Interviewer: A tyrosine in a loop beside a methionine-bearing helix marks this site on a nuclear transport factor 2 family protein from Actinomycetes. The binder is a 79-residue miniprotein.

Target: MTPAQIVTDFYTALAARDPDRIRELADLGFAEGISAQLPASLPYGGEVSGQRRLSKMFQAMARGGAELGPRDLRLTSVIDGGETVAARMRFDYARPDGVIASSAVEVWSFRDGRATRIEAYYDDTAALVAE

Starting binder: SEEELEEEILTEETVKEFLEELKKNFPAAGKSFKKAIKKLEKDGDFTVKAIVEAFREENPHLGLSRPFIYFLIADFLSQ

Co-folded model of the target and the binder:
Amino acid sequence: MTPAQIVTDFYTALAARDPDRIRELADLGFAEGISAQLPASLPYGGEVSGQRRLSKMFQAMARGGAELGPRDLRLTSVIDGGETVAARMRFDYARPDGVIASSAVEVWSFRDGRATRIEAYYDDTAALVAE
Amino acid sequence: SEEELEEEILTEETVKEFLEELKKNFPAAGKSFKKAIKKLEKDGDFTVKAIVEAFREENPHLGLSRPFIYFLIADFLSQ
């Protein structure tokens, strides 16, 4: 699979709430030392390293995505830079008091056909964490 | 699995160690978890299920799902 195909399939699996497919994609497409950064102010935000850890984290996100946090994820474009792939997406951010339309760009860095880093940039984190 | 994990009982010391690790890697979740610790201490129930529910109850605007909270605890215990 190419880097762009791995990225496309990953967000397709998240949108389908398919944790088994996430695990398969992590097995074939994540480097052992992969790291991910998600916006620190979000409840799931922070930095995580390790293929197994990130696989389990994203599987948990796929399982939990209907109740709270990002849901109805729609991949709007994939910018194929070869070993750098940017995924542009929209989603509904669910909170107990309502749903907020949101968007992100997530940048994937690859080496030797495996992802080494994922960086998530949301359009407006302040809106998502406001009380 | 969440079902196997939710029956596990942690010590108060282990829960405090979990909080310190959480603050390093997931700073917003770590801040939110502090309120849950007070409830757990008052109730005297340190089952993982009680931890997950206290986390969610004390932080009603926090957008963390149960599967993600279970992931955080399982990841900590695997170390």

How do they meet?

Designer: The binder's F26 and F68 lie against that tyrosine, Y44, and the target's M57, while its F71 rests on the target helix. However plausible, all these structures and binding effects are computed, not measured. Every mutation is in the binder.

Interviewer: What happens with S65→T and Q79→N?

Designer: Predicted binding is essentially unchanged. Loop residue 65 meets the target's G64 either way, and the terminal residue loses only a glancing contact with the target's R53. The starting design remains the reference.

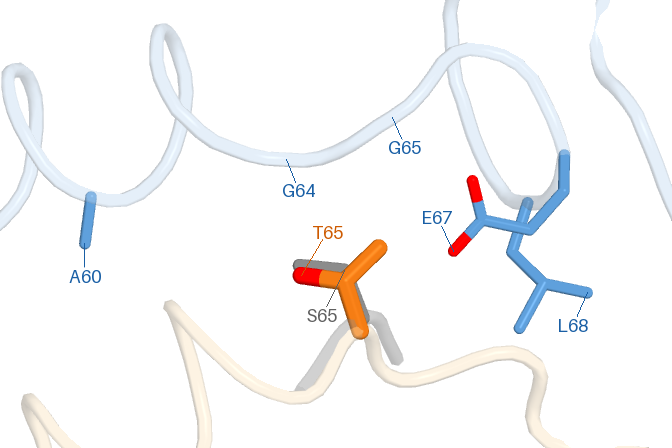
S65→T near the target's G64 and E67, with the old side chain gray, the new one orange and target residues blue. Only one of the repeated predictions is pictured each time, with dashes for its possible hydrogen bonds; a bond that most other predictions lack is treated as absent in the text.

Interviewer: And A28→E?

Designer: Predicted affinity decreases. In the binder's third helix, alanine touches the target's S41. Glutamate also reaches L42, while the binder's F26 leaves Y44. A larger, charged group may fit poorly against this loop.

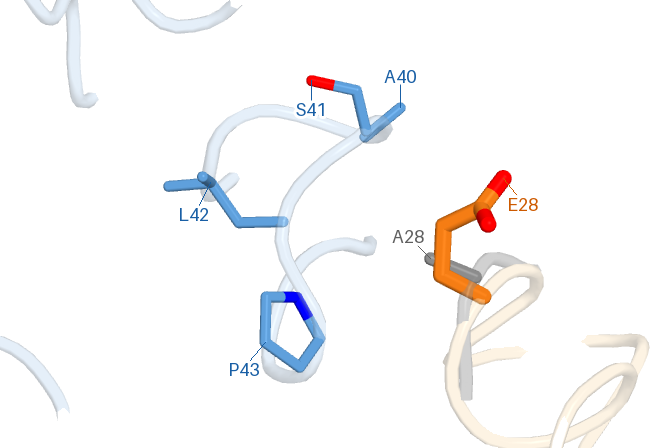
A28→E beside the target's S41 and L42.

Interviewer: What about F71→R?

Designer: It is computed to be highly unfavorable, with no reliable pose. The ring, on the binder's fifth helix, covers the target's K56, M57 and A60. Arginine probably loses that nonpolar fit and brings positive charge to an already basic helix.

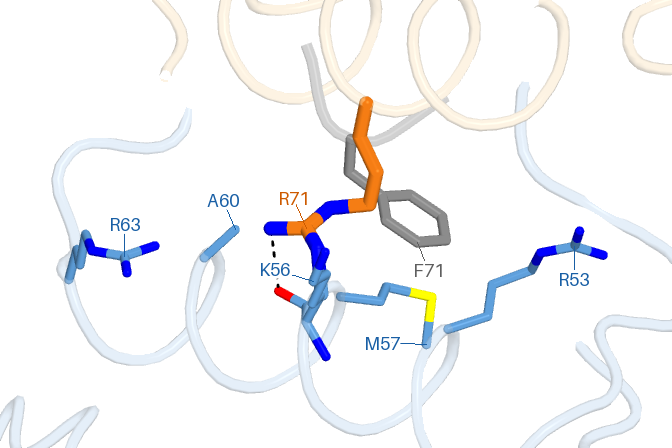
F71→R by the target's K56, M57 and A60.

Interviewer: How do L62→D and G63→K fare?

Designer: Predicted binding stays about level. In this binder loop, aspartate gives up most of leucine's contact with the target's P43, while lysine reaches its L68, A94, R95 and P96. Gains and losses may cancel. Neither is kept.

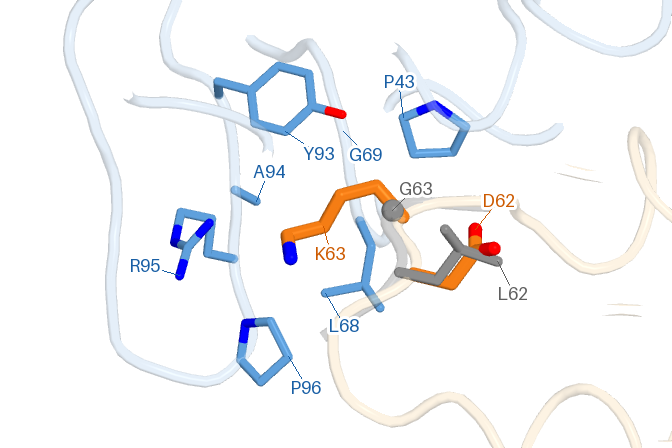
L62→D and G63→K near the target's P43, L68 and R95.

Interviewer: S65→F with F71→I?

Designer: Predicted affinity decreases sharply, and the binder's placement becomes uncertain. Branched isoleucine may not cover the target's M57 and A60 as a ring does, or the new phenylalanine may crowd its G64. The pair cannot separate these explanations.

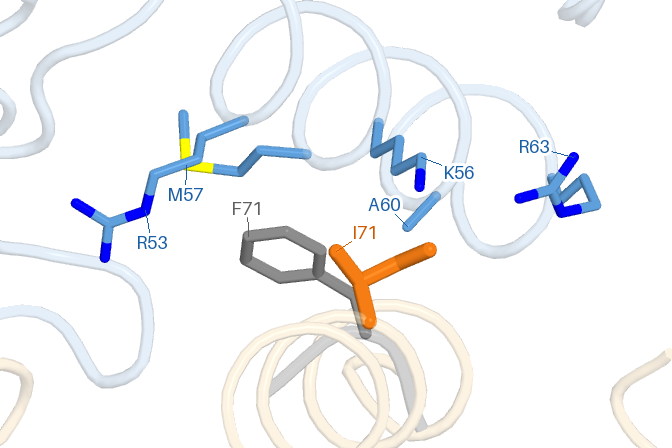
F71→I laid onto the earlier pose, near the target's M57 and A60.

Interviewer: L62→F with L64→N?

Designer: Predicted binding is greatly reduced. L64 lies against the target's P43 and Y44, but asparagine moves to its G65 and L68, forming hydrogen bonds to their backbone. Although F62 now touches P43 and Y44, the rearranged loop seems a poor substitute for the two leucines.

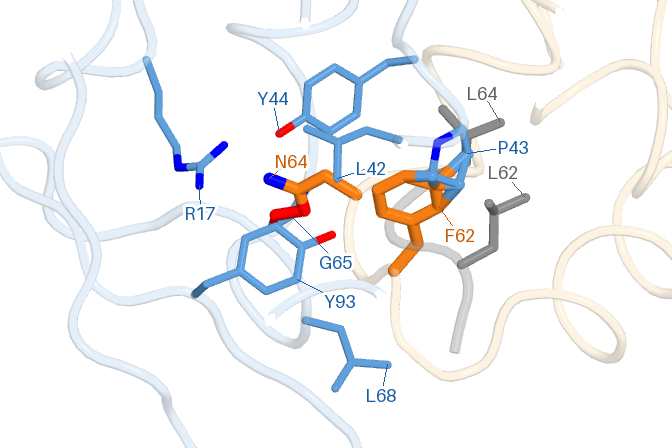
L62→F and L64→N near the target's P43, Y44 and G65, with the old binder laid onto the new pose.

Interviewer: What does D75→F do?

Designer: The mutation is computed to be strongly unfavorable. Aspartate on the fifth helix forms a salt bridge with the target's R53, whereas phenylalanine merely leans on R53 and V48. Contacts with the target's Y44 and S41 also slip. Charge pairing appears more useful here than nonpolar bulk.

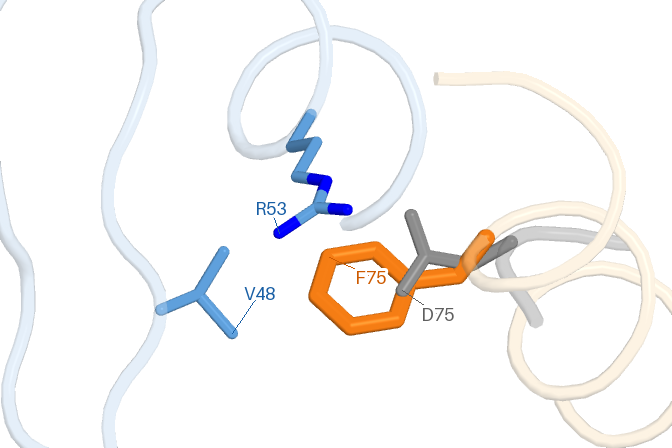
D75→F by the target's V48 and R53.

Interviewer: And L62→T?

Designer: Predicted affinity increases, making this variant the reference. Threonine trades the target's P43 for V129, and the binder's R66 gains a backbone-mediated hydrogen bond with the target's E67. The smaller side chain may let the loop settle better. F26 leaves the target's Y44 here too, so that contact seems dispensable.

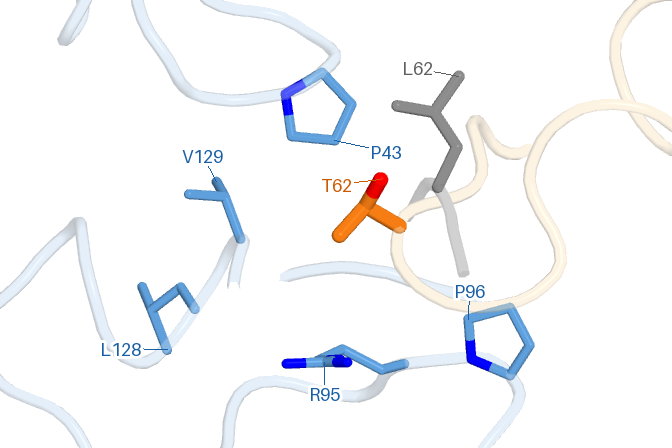
L62→T near the target's P43 and V129.

Interviewer: On that background, R56→Q and L64→I?

Designer: Predicted binding is about the same, so the reference stands. Glutamine, in the fourth helix, drops arginine's salt bridge with the target's E67, while isoleucine retains P43 and Y44. The binder's H61 gains contacts with the target's L68 and P96, perhaps compensating.

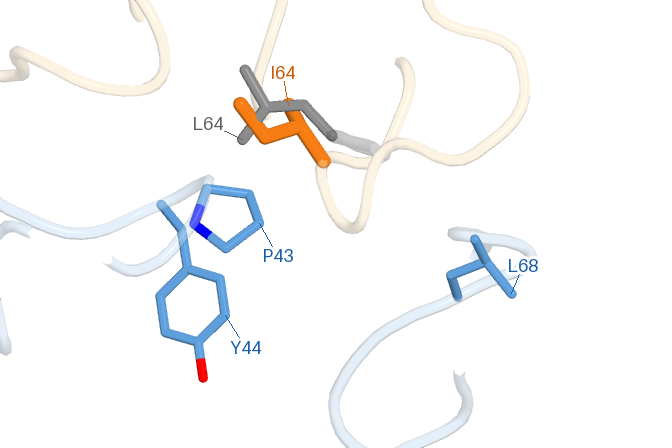
L64→I beside the target's P43 and Y44.

Interviewer: F26→D together with D75→A?

Designer: Predicted affinity decreases steeply, and no dependable pose emerges. One mutation replaces the loop's ring on the target's V48 and M57 with a charge; the other removes the salt bridge to R53. Either could be responsible.

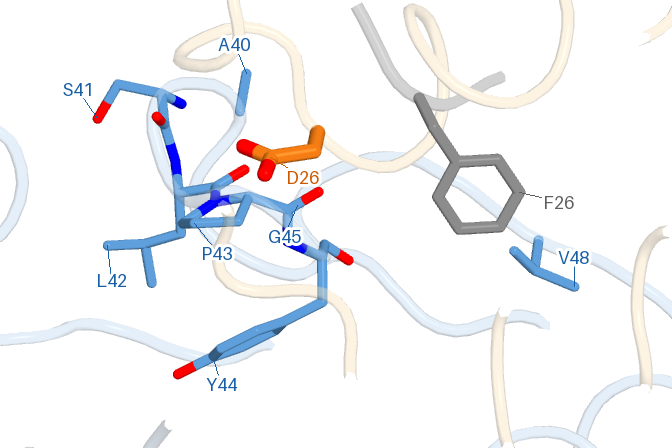
F26→D laid onto the earlier pose, near the target's Y44 and V48.

Interviewer: What about P67→N?

Designer: Predicted binding is much reduced. Proline, early in the fifth helix, sits against the target's A60, R63 and G64. Asparagine keeps the first two and hydrogen-bonds to G64's backbone, but the binder's R56 and R66 lose their bonds to the target's E67. Proline's rigidity may hold this region in register.

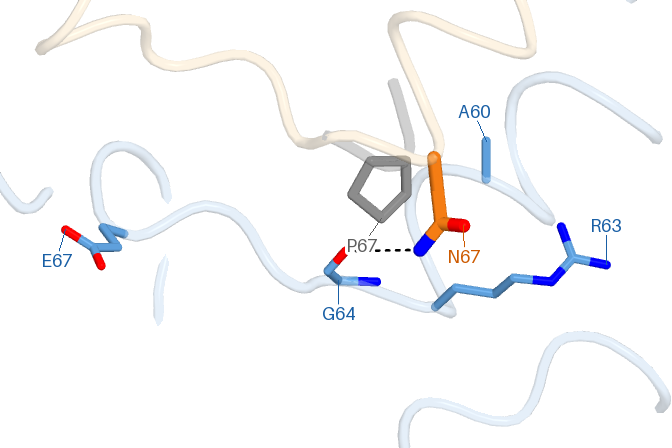
P67→N against the target's A60, R63 and G64.

Interviewer: A29→E?

Designer: It is computed to be very unfavorable, leaving the pose unresolved. This third-helix alanine only grazes the target's P43, so lost contacts explain little. There may be no room for a long, charged side chain.

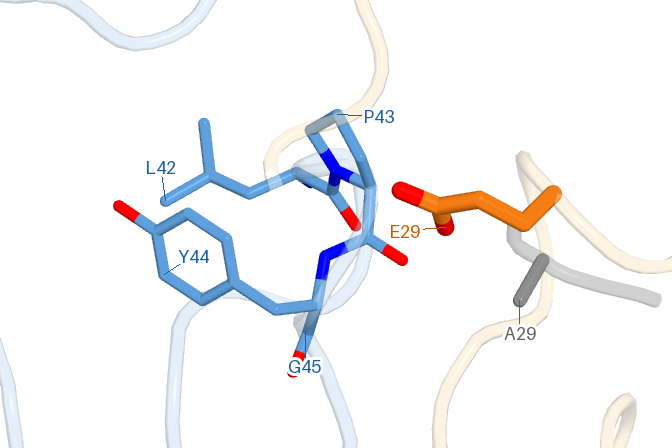
A29→E laid onto the earlier pose, near the target's P43 and Y44.

Interviewer: P27→G with L64→G?

Designer: There is a large decrease in predicted affinity. P27, in the third helix, has little target contact to lose, but removing leucine gives up the target's P43 and Y44. The binder shifts, losing its backbone bond to the target's E47 and F26's contact with M57. Added flexibility from two glycines may contribute.

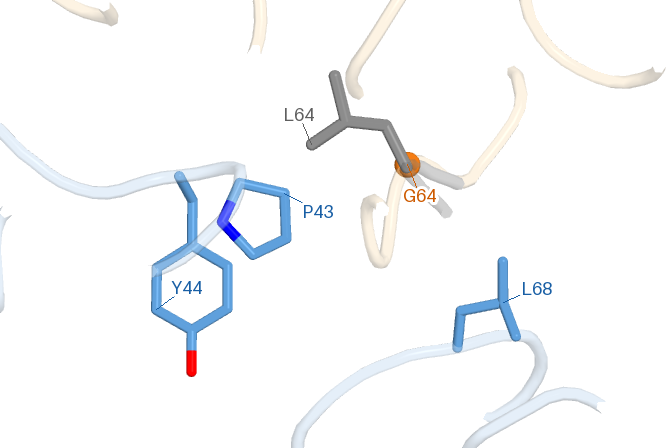
L64→G near the target's P43, Y44 and L68.

Interviewer: N25→E with L64→I?

Designer: Predicted binding is improved, and both mutations enter the reference. In the second helix, glutamate keeps asparagine's backbone bond with the target's E47 and adds a salt bridge to R53. Isoleucine holds P43 but leaves Y44, and the binder's T62 now touches P43. The salt bridge is a plausible cause, though neither mutation appears alone.

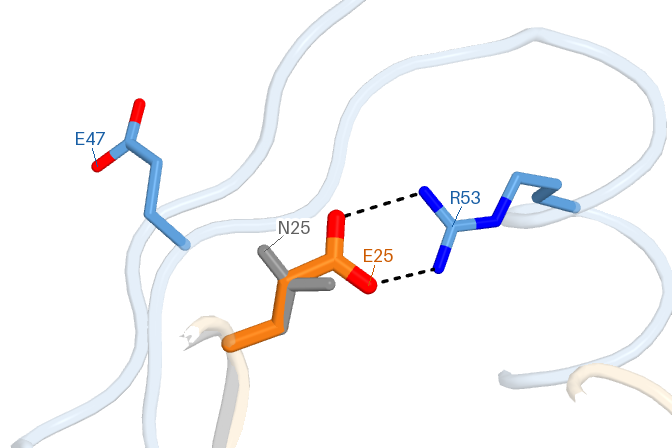
N25→E by the target's E47 and R53.

Interviewer: H61→N with S65→T?

Designer: Predicted affinity decreases. The loop histidine hydrogen-bonds with the target's R95 and D97 and touches E131; shorter asparagine only brushes R95 and P96. Threonine keeps the target's G64 but exchanges E67 for L68. Since S65→T was tolerated in an earlier pair, losing histidine is the likelier cause.

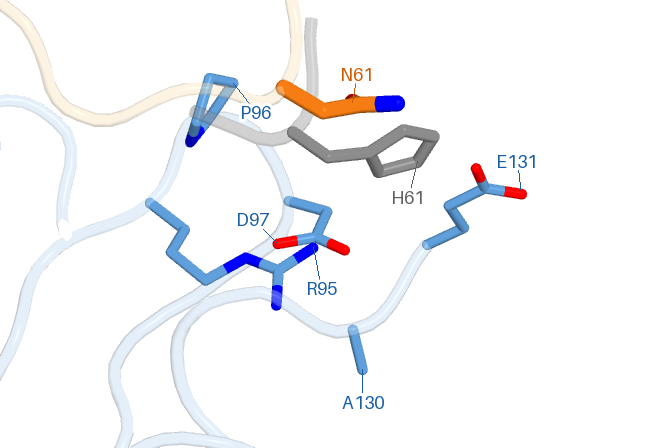
H61→N near the target's R95, D97 and E131.

Interviewer: A28→Q with P60→R?

Designer: The pair is computed to be markedly unfavorable, with no trustworthy pose. Glutamine may crowd the target's S41, where alanine fits. Arginine replaces a loop proline that skims the target's P96 and D97, and may alter the loop's shape. Their shares are unclear.

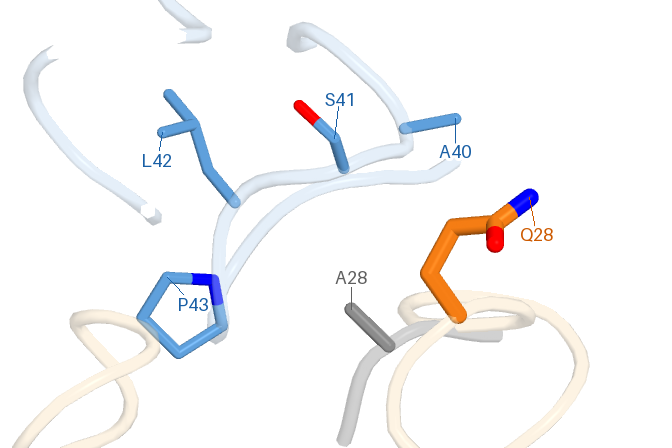
A28→Q laid onto the earlier pose, beside the target's S41 and L42.

Interviewer: Which design comes out best overall?

Designer: The one carrying N25→E, L62→T and L64→I. Its predicted binding is greatly improved over the start, with a confidently modelled interface.

Final binder: SEEELEEEILTEETVKEFLEELKKEFPAAGKSFKKAIKKLEKDGDFTVKAIVEAFREENPHTGISRPFIYFLIADFLSQ

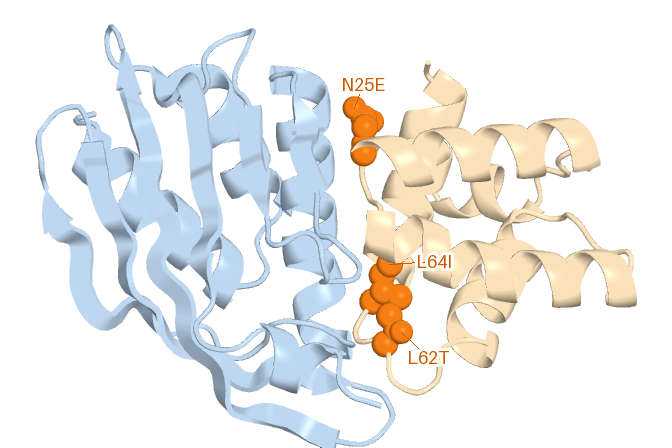
The final complex, with the target pale blue, the binder pale orange and side chains that differ from the start as orange spheres.

Interviewer: What does this target want from a binder?

Designer: The predictions favor a nonpolar center, with binder phenylalanines at 26, 68 and 71 around the target's M57, although F68 is never varied. They favor proline at binder position 67 against the target helix, and leucine or isoleucine at 64 on the target's P43.

At the edges, they favor acidic residues at binder positions 25 and 75 facing the target's R53, threonine at 62, and probably histidine at 61 for the target's R95 and D97. They argue against long, charged side chains at binder positions 28 and 29, replacing the ring at 71 with a charge, and trading the salt bridge at 75 for bulk.